# Side-chain swaps in a minibinder against a ComF family protein

The target was a ComF family protein from Bacteroidales, possibly a single domain of it: MTENEPIKTVSDGITFLSTGRYYDGINRWVAHKLKDGDNDAIDYAARQIAKVIPQNAVLVPIPGHHGKAEQTMQLARAISSYTHLPIVEALRGIERDSQYDAKKRGQTLSAEDMGFYKYKDLPSNRTPYLIDNVVDTGNTAKAAIRALGCGTVASFAMSDTLLQREETRSLRR

The starting design was an 80-residue helical minibinder: MMDPEDERFLFRLFYRSVLEAFASDGSGSGESIRKMSLEELKRFFAEFLRRLSAGDSTPESLTEETKDRLLSFYEALKKQ

A model of the two together, with the target as the first chain:
């Protein structure tokens, strides 16, 4: 992996920024521990994201399956501790299955299943960066961007699912 | 060429994972690990791996699946 170079892709007009591919190096192991709330995993992931988020950002954690930002809030707080960037809990959602649990049952959550809505206004002088642990299909993050009306998605890891989808679309052209 | 502080977090994460696999109560070890320098962590990992390879101190409850998982994690960490 190129040192301190983020992985960047655009899907449906939304910019996705990540510190690495899910299956590269130790990223899978860190990502699993992020879900468990392991403080070393959180600090490591936050330090990688901090290297790629601009100084004019505002951090917007994406709500989890209980409709509130829980795991992503822990990550956002850690990023803020390294960057001093503000956090705004601008989104809420409805209770729903996590992407991980849905995949175990052979399902993928649709954008409509998320129920995201704007909960708080954002400062006009900052660029919103929506914080997620791992981006798989991008559907969760796209729903969050749609509800907020703006922003860039930043995650610790990005799966090949999103990258392969964009490759397929490019080849059709 | 990983930042030494990033490396320290990753080795702590790995070592904690090892302790959890071996012990029913690893609460005290978590605080000890957070205080270790990177070099202290590397020494503990080297000794752990020596014992695992030699079969000296592996608890009988440690499955081959868990051993493979921990060794795979360590090999991935070394490649960072």
């Amino acid at each position: 992996m190129t040192e301190n170079e983020p992985i960047k892709t655009v899907s449906d007009g939304i910019t996705f920024l990540s510190t690495g591919r899910y299956y590269d190096g130790i990223n899978r192991w860190v990502a699993h521990k992020l879900k468990d709330g392991d403080n070393d995993a959180i600090d490591y992931a936050a330090r990688q994201i901090a290297k790629v988020i601009p100084q004019n950002a505002v951090l917007v954690p994406i709500p989890g399956h209980h409709g509130k930002a829980e795991q992503t809030m822990q990550l956002a707080r850690a990023i803020s501790s390294y960057t001093h960037l503000p956090i705004v809990e601008a989104l809420r959602g409805i209770e729903r299955d996590s992407q991980y649990d849905a995949k175990k049952r052979g399902q993928t959550l649709s954008a409509e299943d998320m129920g995201f809505y704007k909960y708080k206004d954002l400062p006009s002088n900052r660029t919103p960066y929506l914080i997620d642990n791992v981006v798989d299909t991008g559907n969760t993050a796209k729903a969050a961007i749609r509800a907020l009306g703006c922003g860039t998605v930043a995650s610790f890891a990005m799966s090949d699912t999103l990258l392969q989808r964009e490759e397929t679309r490019s080849l059709r052209r | 060429m990983m930042d030494p502080e990033d490396e320290r977090f990753l080795f702590r994460l790995f070592y904690r994972s090892v302790l959890e696999a071996f012990a029913s109560d690893g609460s005290g070890s978590g605080e000890s690990i957070r205080k270790m320098s990177l070099e202290e962590l590397k020494r503990f990992f080297a000794e752990f791996l020596r014992r695992l390879s030699a079969g000296d101190s592996t608890p009988e409850s440690l499955t081959e699946e868990t051993k493979d998982r921990l060794l795979s994690f360590y090999e991935a960490l070394k490649k960072q």

The site was mostly helical, combining the target's greasy Ile26, Trp29 and Tyr44 with its charged Lys33, Asp38, Asp40, Arg47 and Lys51. The starting binder laid helix 1 across it, while helix 4 touched Ile26 and Trp29. All structures and binding effects here were computed, not measured, and may be mistaken. Each design was compared with the reference, the best design up to that point.

1. F9I/L13V/S17H/I33L was predicted to bind more tightly than the start. In helix 1, Ile9 kept Phe9's contact with the target's Asp40 but traded Asp43 and Arg47 for Tyr44. The smaller Val13 rested on Lys33, Asp40 and Ala41. Where Ser17 had only grazed Lys33, His17 packed against it and Trp29, and hydrogen-bonded to the Trp29 backbone. Binder position 33 stayed off the interface. No single swap could be credited, and all four entered the reference.

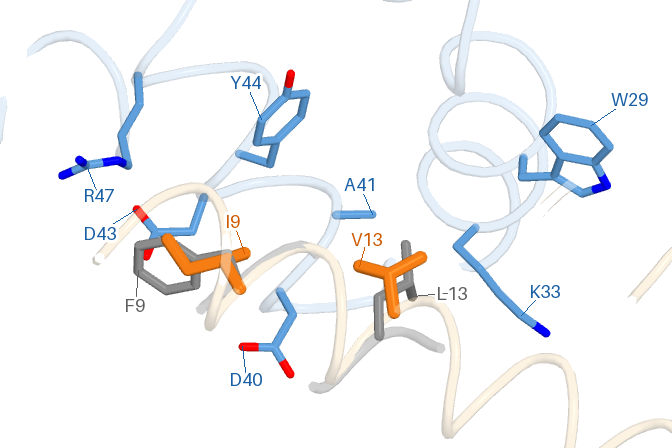
L13V and F9I near the target's Lys33, Asp40 and Tyr44, with old side chains in gray, new ones in orange and target residues in blue. Throughout, dashed lines are the polar contacts of just the one model drawn; some don't hold up in repeat predictions, and the text doesn't count them.

2. E5P/D6F/F73Y/A76Q scored far below the reference and could not be placed reliably on the target. Phe6 lacked the charge with which Asp6 had paired with the target's Arg47 and Lys51, and proline can strain a helix. Either might have mattered, as might the helix 4 swaps beside the target's Gly25, Ile26 and Trp29.

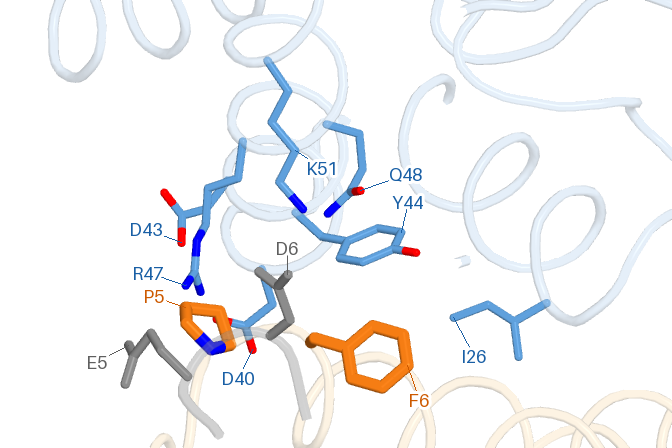
D6F and E5P near the target's Tyr44, Arg47, Gln48 and Lys51.

3. M1P/D3E/E5R/R16F was expected to hurt badly, and its position on the target was uncertain. Phe16 could not replace Arg16's salt bridges to the target's Asp38 and Asp40, while E5R put a positive charge where the binder had touched Arg47. Both were plausible causes, though neither was isolated.

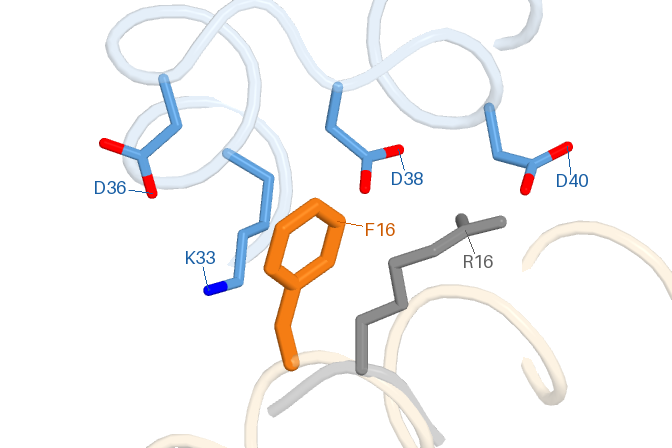
R16F, with the variant laid onto the earlier pose, near the target's Asp38 and Asp40.

4. E5Y/D6S/F73N/Q80L was predicted to diminish binding sharply. Tyr5 reached the target's Tyr82, and Ser6 hydrogen-bonded to Arg47 and Gln48, but Asp6's salt bridges were gone. Asn73 and Leu80 both lost their predecessors' contact with the target's Ile26. The new contacts apparently did not make up for the losses.

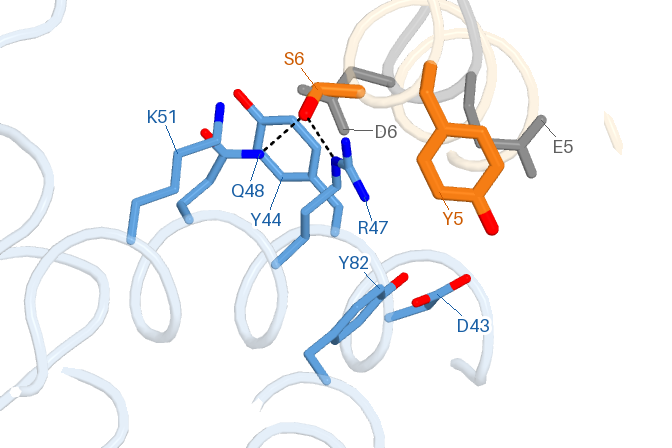
D6S and E5Y near the target's Arg47, Gln48, Lys51 and Tyr82.

5. R16K scored about level with the reference. Lysine kept both salt bridges to the target's Asp38 and Asp40, although it no longer packed on Asp40. This suggested that positive charge mattered more here than arginine's shape. Arg16 stayed.

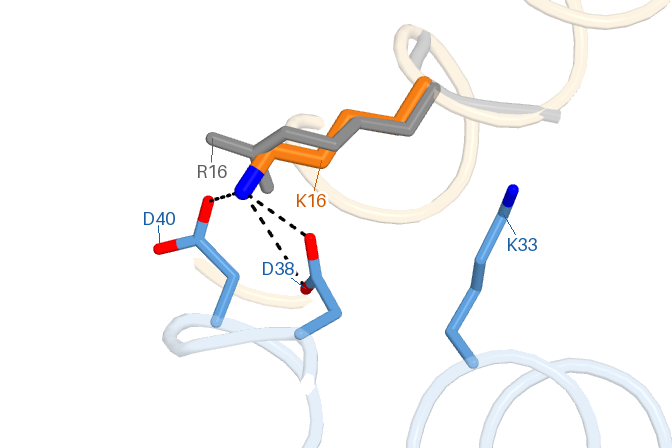
R16K near the target's Lys33, Asp38 and Asp40.

6. S32I was predicted to boost binding. Neither side chain at this helix 2 position had a lasting contact with the target, so the effect was presumably indirect. The binder shifted, bringing its Val13 and Phe14 onto the target's Trp29, while His17 moved its hydrogen bond to Lys33 and Leu10 left Ile26. This design became the reference.

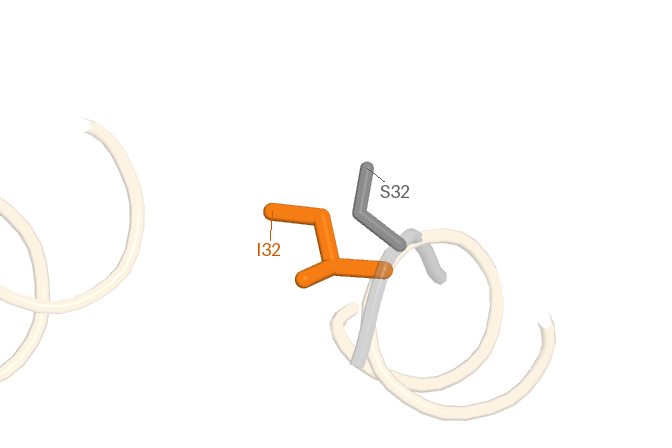
S32I, with the old binder laid onto the new pose and no target residue close enough to draw.

7. With L49Y, the binder was predicted to bind much more weakly. Leu49 in helix 3 had packed on the target's Ile26, but tyrosine made no stable contact. The pose moved, and the binder's Val13 and Phe14 came off Trp29. The larger, more polar ring probably did not fit leucine's place.

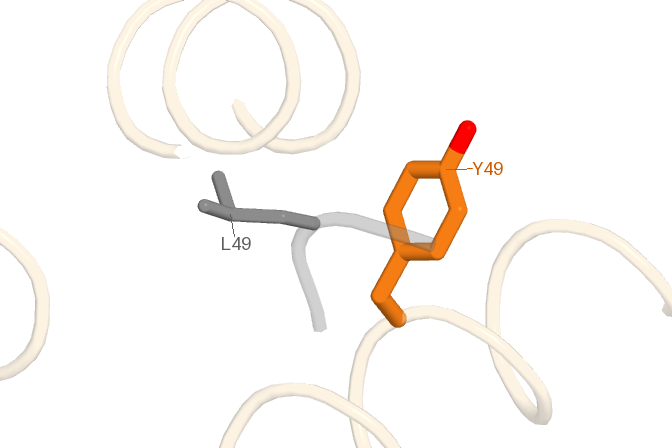
L49Y, with the old binder laid onto the new pose and no target residue within drawing range.

8. V13Y scored far below the reference, with no dependable binding arrangement. Val13 had nestled among the target's Trp29, Lys33, Asp40 and Ala41. That space had accepted leucine and valine but was probably too tight for an aromatic ring.

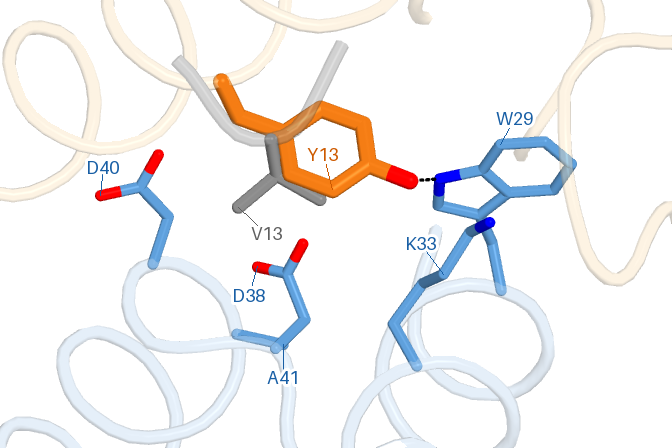
V13Y near the target's Trp29, Lys33, Asp40 and Ala41.

9. L10F was predicted to impair binding severely, and the complex could not be modelled with confidence. Leu10 had lain against the target's Tyr44. Phenylalanine kept the greasy character, so its greater bulk and rigid ring were the likelier problem.

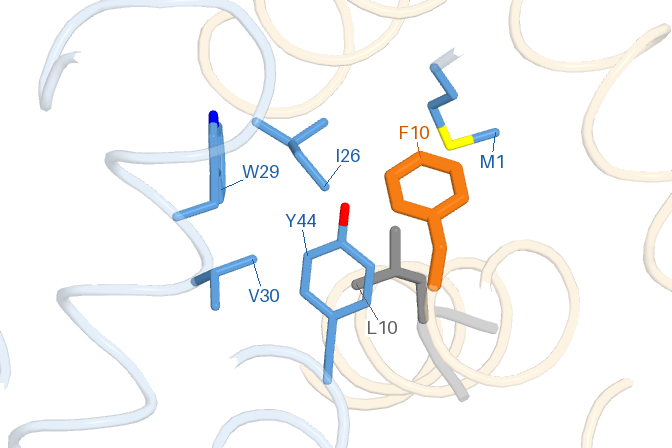
L10F near the target's Ile26, Trp29, Val30 and Tyr44.

10. L52F was expected to hurt considerably. Leu52 in helix 3 had touched the target's Gly25, Ile26 and Trp29, whereas phenylalanine kept only the first two. The binder's Leu10 regained Ile26, but that did not seem to offset the poorer fit against Trp29.

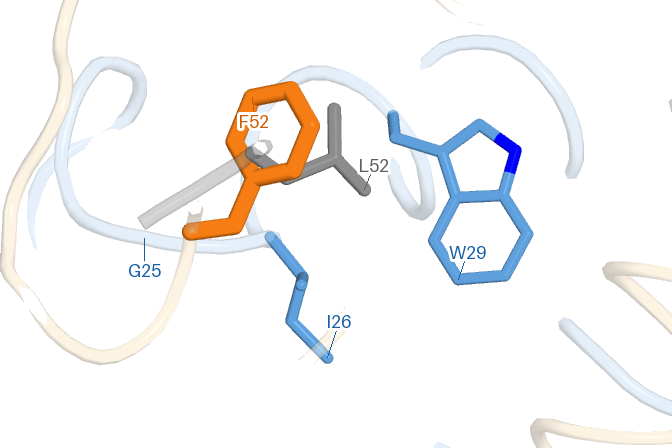
L52F near the target's Gly25, Ile26 and Trp29.

11. M1Q scored above the reference. The binder's first residue had made no persistent contact as methionine, and as glutamine it only brushed the target's Thr2. So faint a contact did not explain the gain. Gln1 was carried into the new reference.

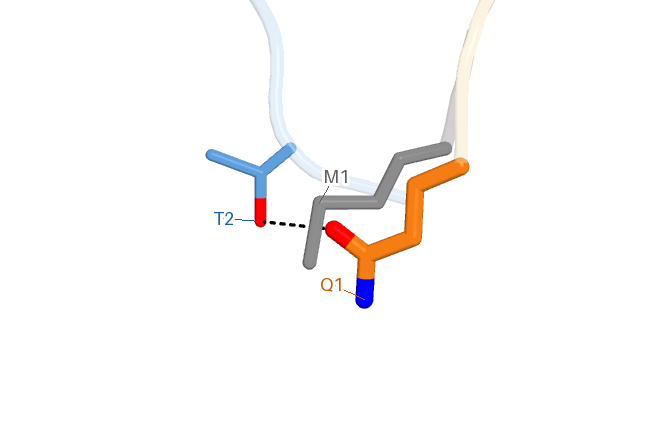
M1Q near the target's Thr2.

12. L10F, now alongside Gln1, was again predicted to bind far more weakly. Replacing the leucine that met the target's Tyr44 once more left the binder's placement unresolved, consistent with too little room for a ring.

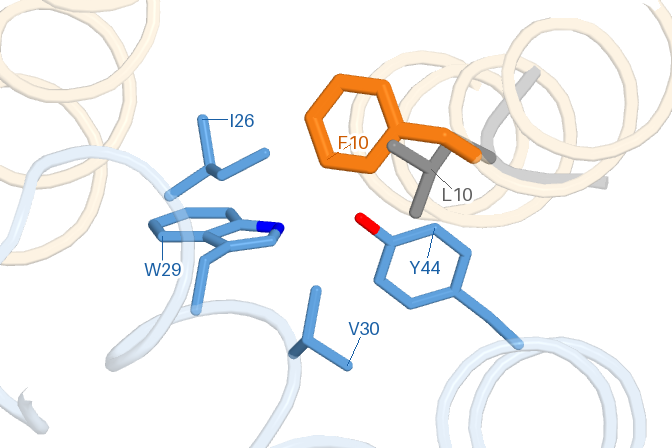
L10F beside the target's Ile26, Trp29, Val30 and Tyr44.

13. I9K/F14I/L49W/P59Y scored far below the reference and yielded no trustworthy pose. All four original residues had touched the target: Ile9 at Asp40 and Tyr44, Phe14 at Trp29, Leu49 at Ile26, and Pro59 at Arg28 and His32. Trp49 echoed the bulky swap in design 7, but the blame could not be assigned.

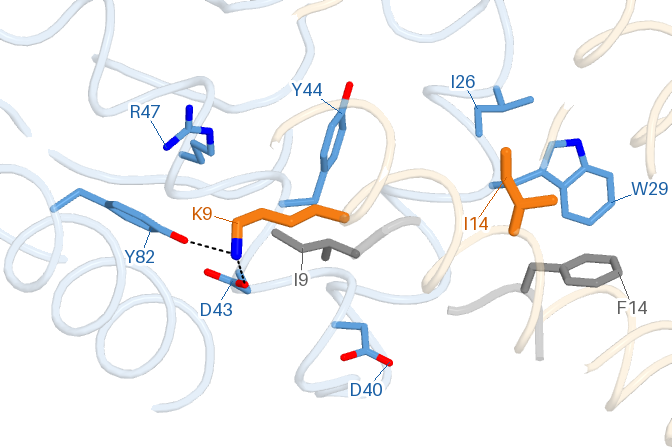
I9K and F14I near the target's Trp29, Asp40 and Tyr44.

14. P59V was predicted to diminish binding greatly. Pro59 in helix 4 had rested on the target's Arg28 and His32, and valine held neither. As in design 7, the binder shifted and its Val13 and Phe14 left Trp29. Proline's compact, rigid ring may have helped hold the pose.

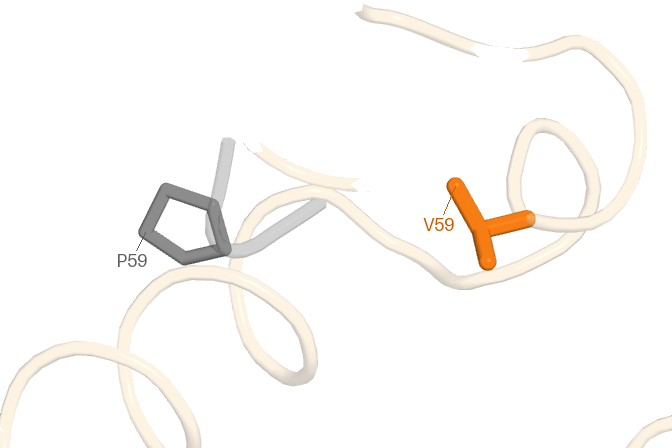
P59V, with the old binder laid onto the new pose and no target residue near enough to show.

15. D6I was expected to hurt substantially. Isoleucine still packed on the target's Tyr44 but lost the salt bridges to Arg47 and Lys51 and the hydrogen bond to Gln48. The pose moved, and the binder's Asp3 and Glu5 also let go of Arg47. This lone swap pointed to the aspartate as an anchor, in line with designs 2 and 4.

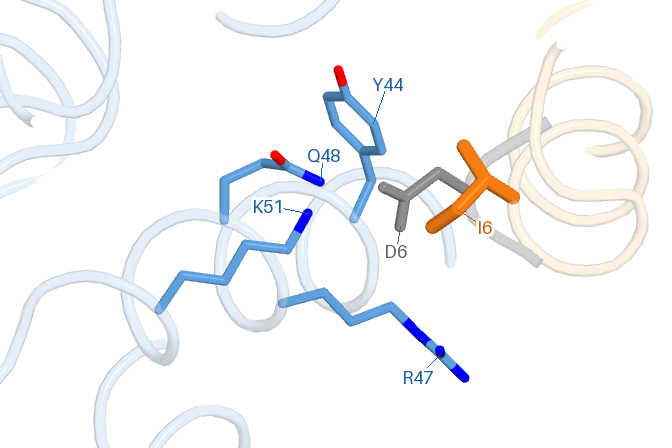
D6I near the target's Tyr44, Arg47, Gln48 and Lys51.

16. T63I was predicted to improve binding, although this helix 4 position made no sustained contact with the target before or after. The binder's Leu10 and Pro59 gained packing on the target's Trp29, and His17 switched its hydrogen bond from Lys33 to Trp29. Meanwhile Leu62 left Trp29 and Pro59 left His32. Isoleucine may have adjusted the packing within the binder, and it joined the reference.

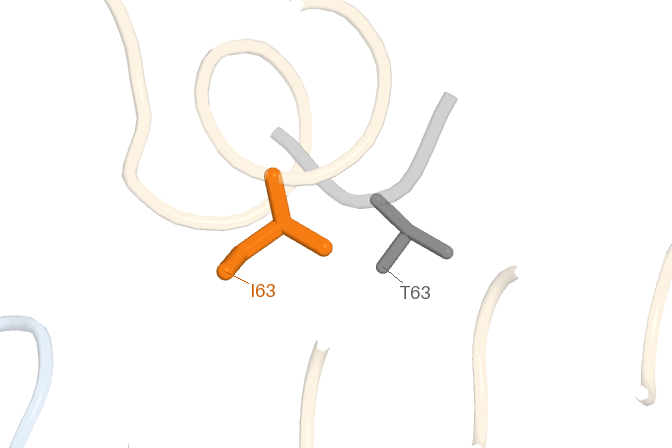
T63I, with the old binder laid onto the new pose and no target residue close enough to appear.

17. For S53P, the prediction was much weaker binding. Ser53 had barely reached the target's Ile26, and Pro53 made a backbone hydrogen bond to Arg28. However, the binder's Leu10 packing and His17 hydrogen bond with Trp29 both disappeared. Proline, lacking a backbone NH, may have distorted helix 3.

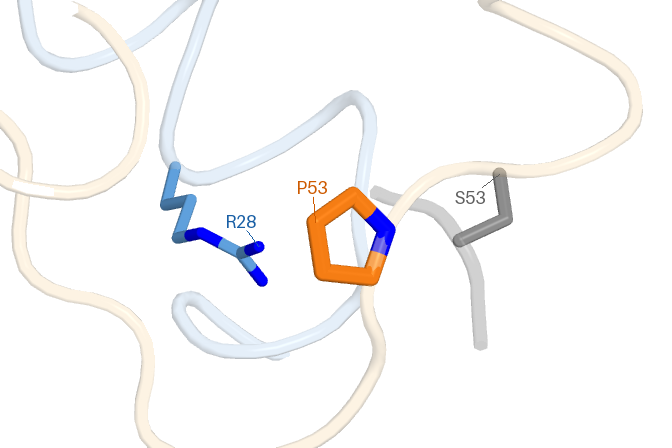
S53P, with the old binder laid onto the new pose, near the target's Arg28.

18. L10V scored far below the reference. Valine kept the target's Tyr44 but touched Ile26 in place of Trp29. The binder's His17 lost its hydrogen bond to Trp29, and Leu49 lost Ile26. With both a larger and a smaller side chain faring poorly, position 10 appeared to need leucine's size and shape.

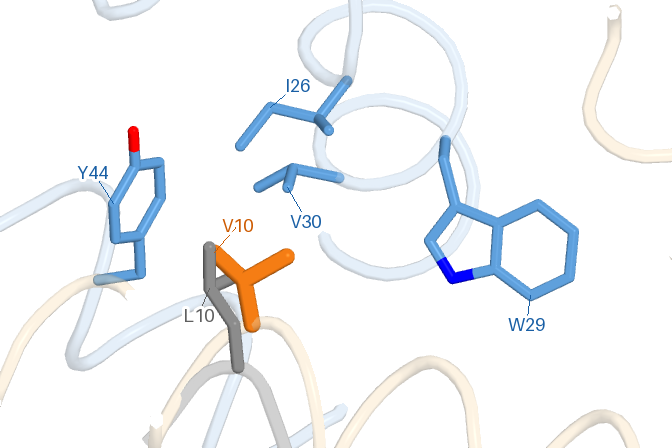
L10V near the target's Ile26, Trp29, Val30 and Tyr44.

Design 16 was the best overall. It carried M1Q/F9I/L13V/S17H/S32I/I33L/T63I, had a confidently modelled interface, and was predicted to bind far more tightly than the start: QMDPEDERILFRVFYRHVLEAFASDGSGSGEILRKMSLEELKRFFAEFLRRLSAGDSTPESLIEETKDRLLSFYEALKKQ

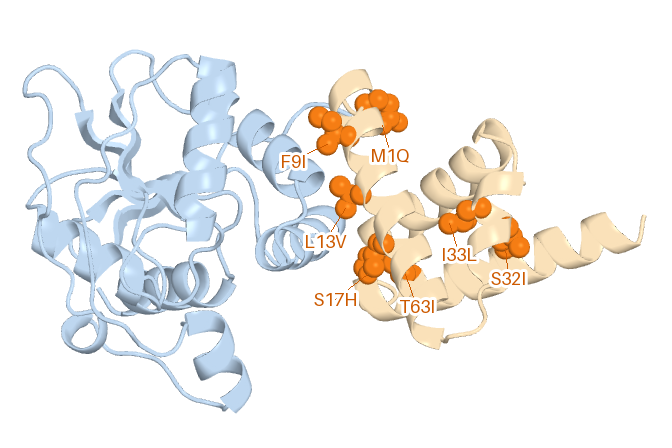
The final complex, with the target in pale blue, the binder in pale orange and side chains that differ from the start as orange spheres.

For this target, the predictions favored a close-fitting, mostly hydrophobic cover over Trp29, supplied by the binder's Leu10, Val13, Phe14, Phe48, Leu52 and Pro59, with His17 adding a hydrogen bond. Leucines at binder positions 49 and 52 suited the target's Ile26, and Ile9 and Leu10 met its Tyr44.

Around that patch, they favored complementary charges: aspartate at binder position 6 facing the target's Arg47, Gln48 and Lys51, and arginine or lysine at 16 facing Asp38 and Asp40. The binder's Asp3, Arg12 and Glu20 added salt bridges to Arg47, Asp40 and Lys33, respectively, though none was tested alone. Isoleucines at 32 and 63 and glutamine at 1 were also favored despite little or no direct contact.

The predictions argued against aromatic rings at binder positions 10, 13, 49 and 52, shortening Leu10, removing the charge at 6, replacing Pro59, and putting proline at 53.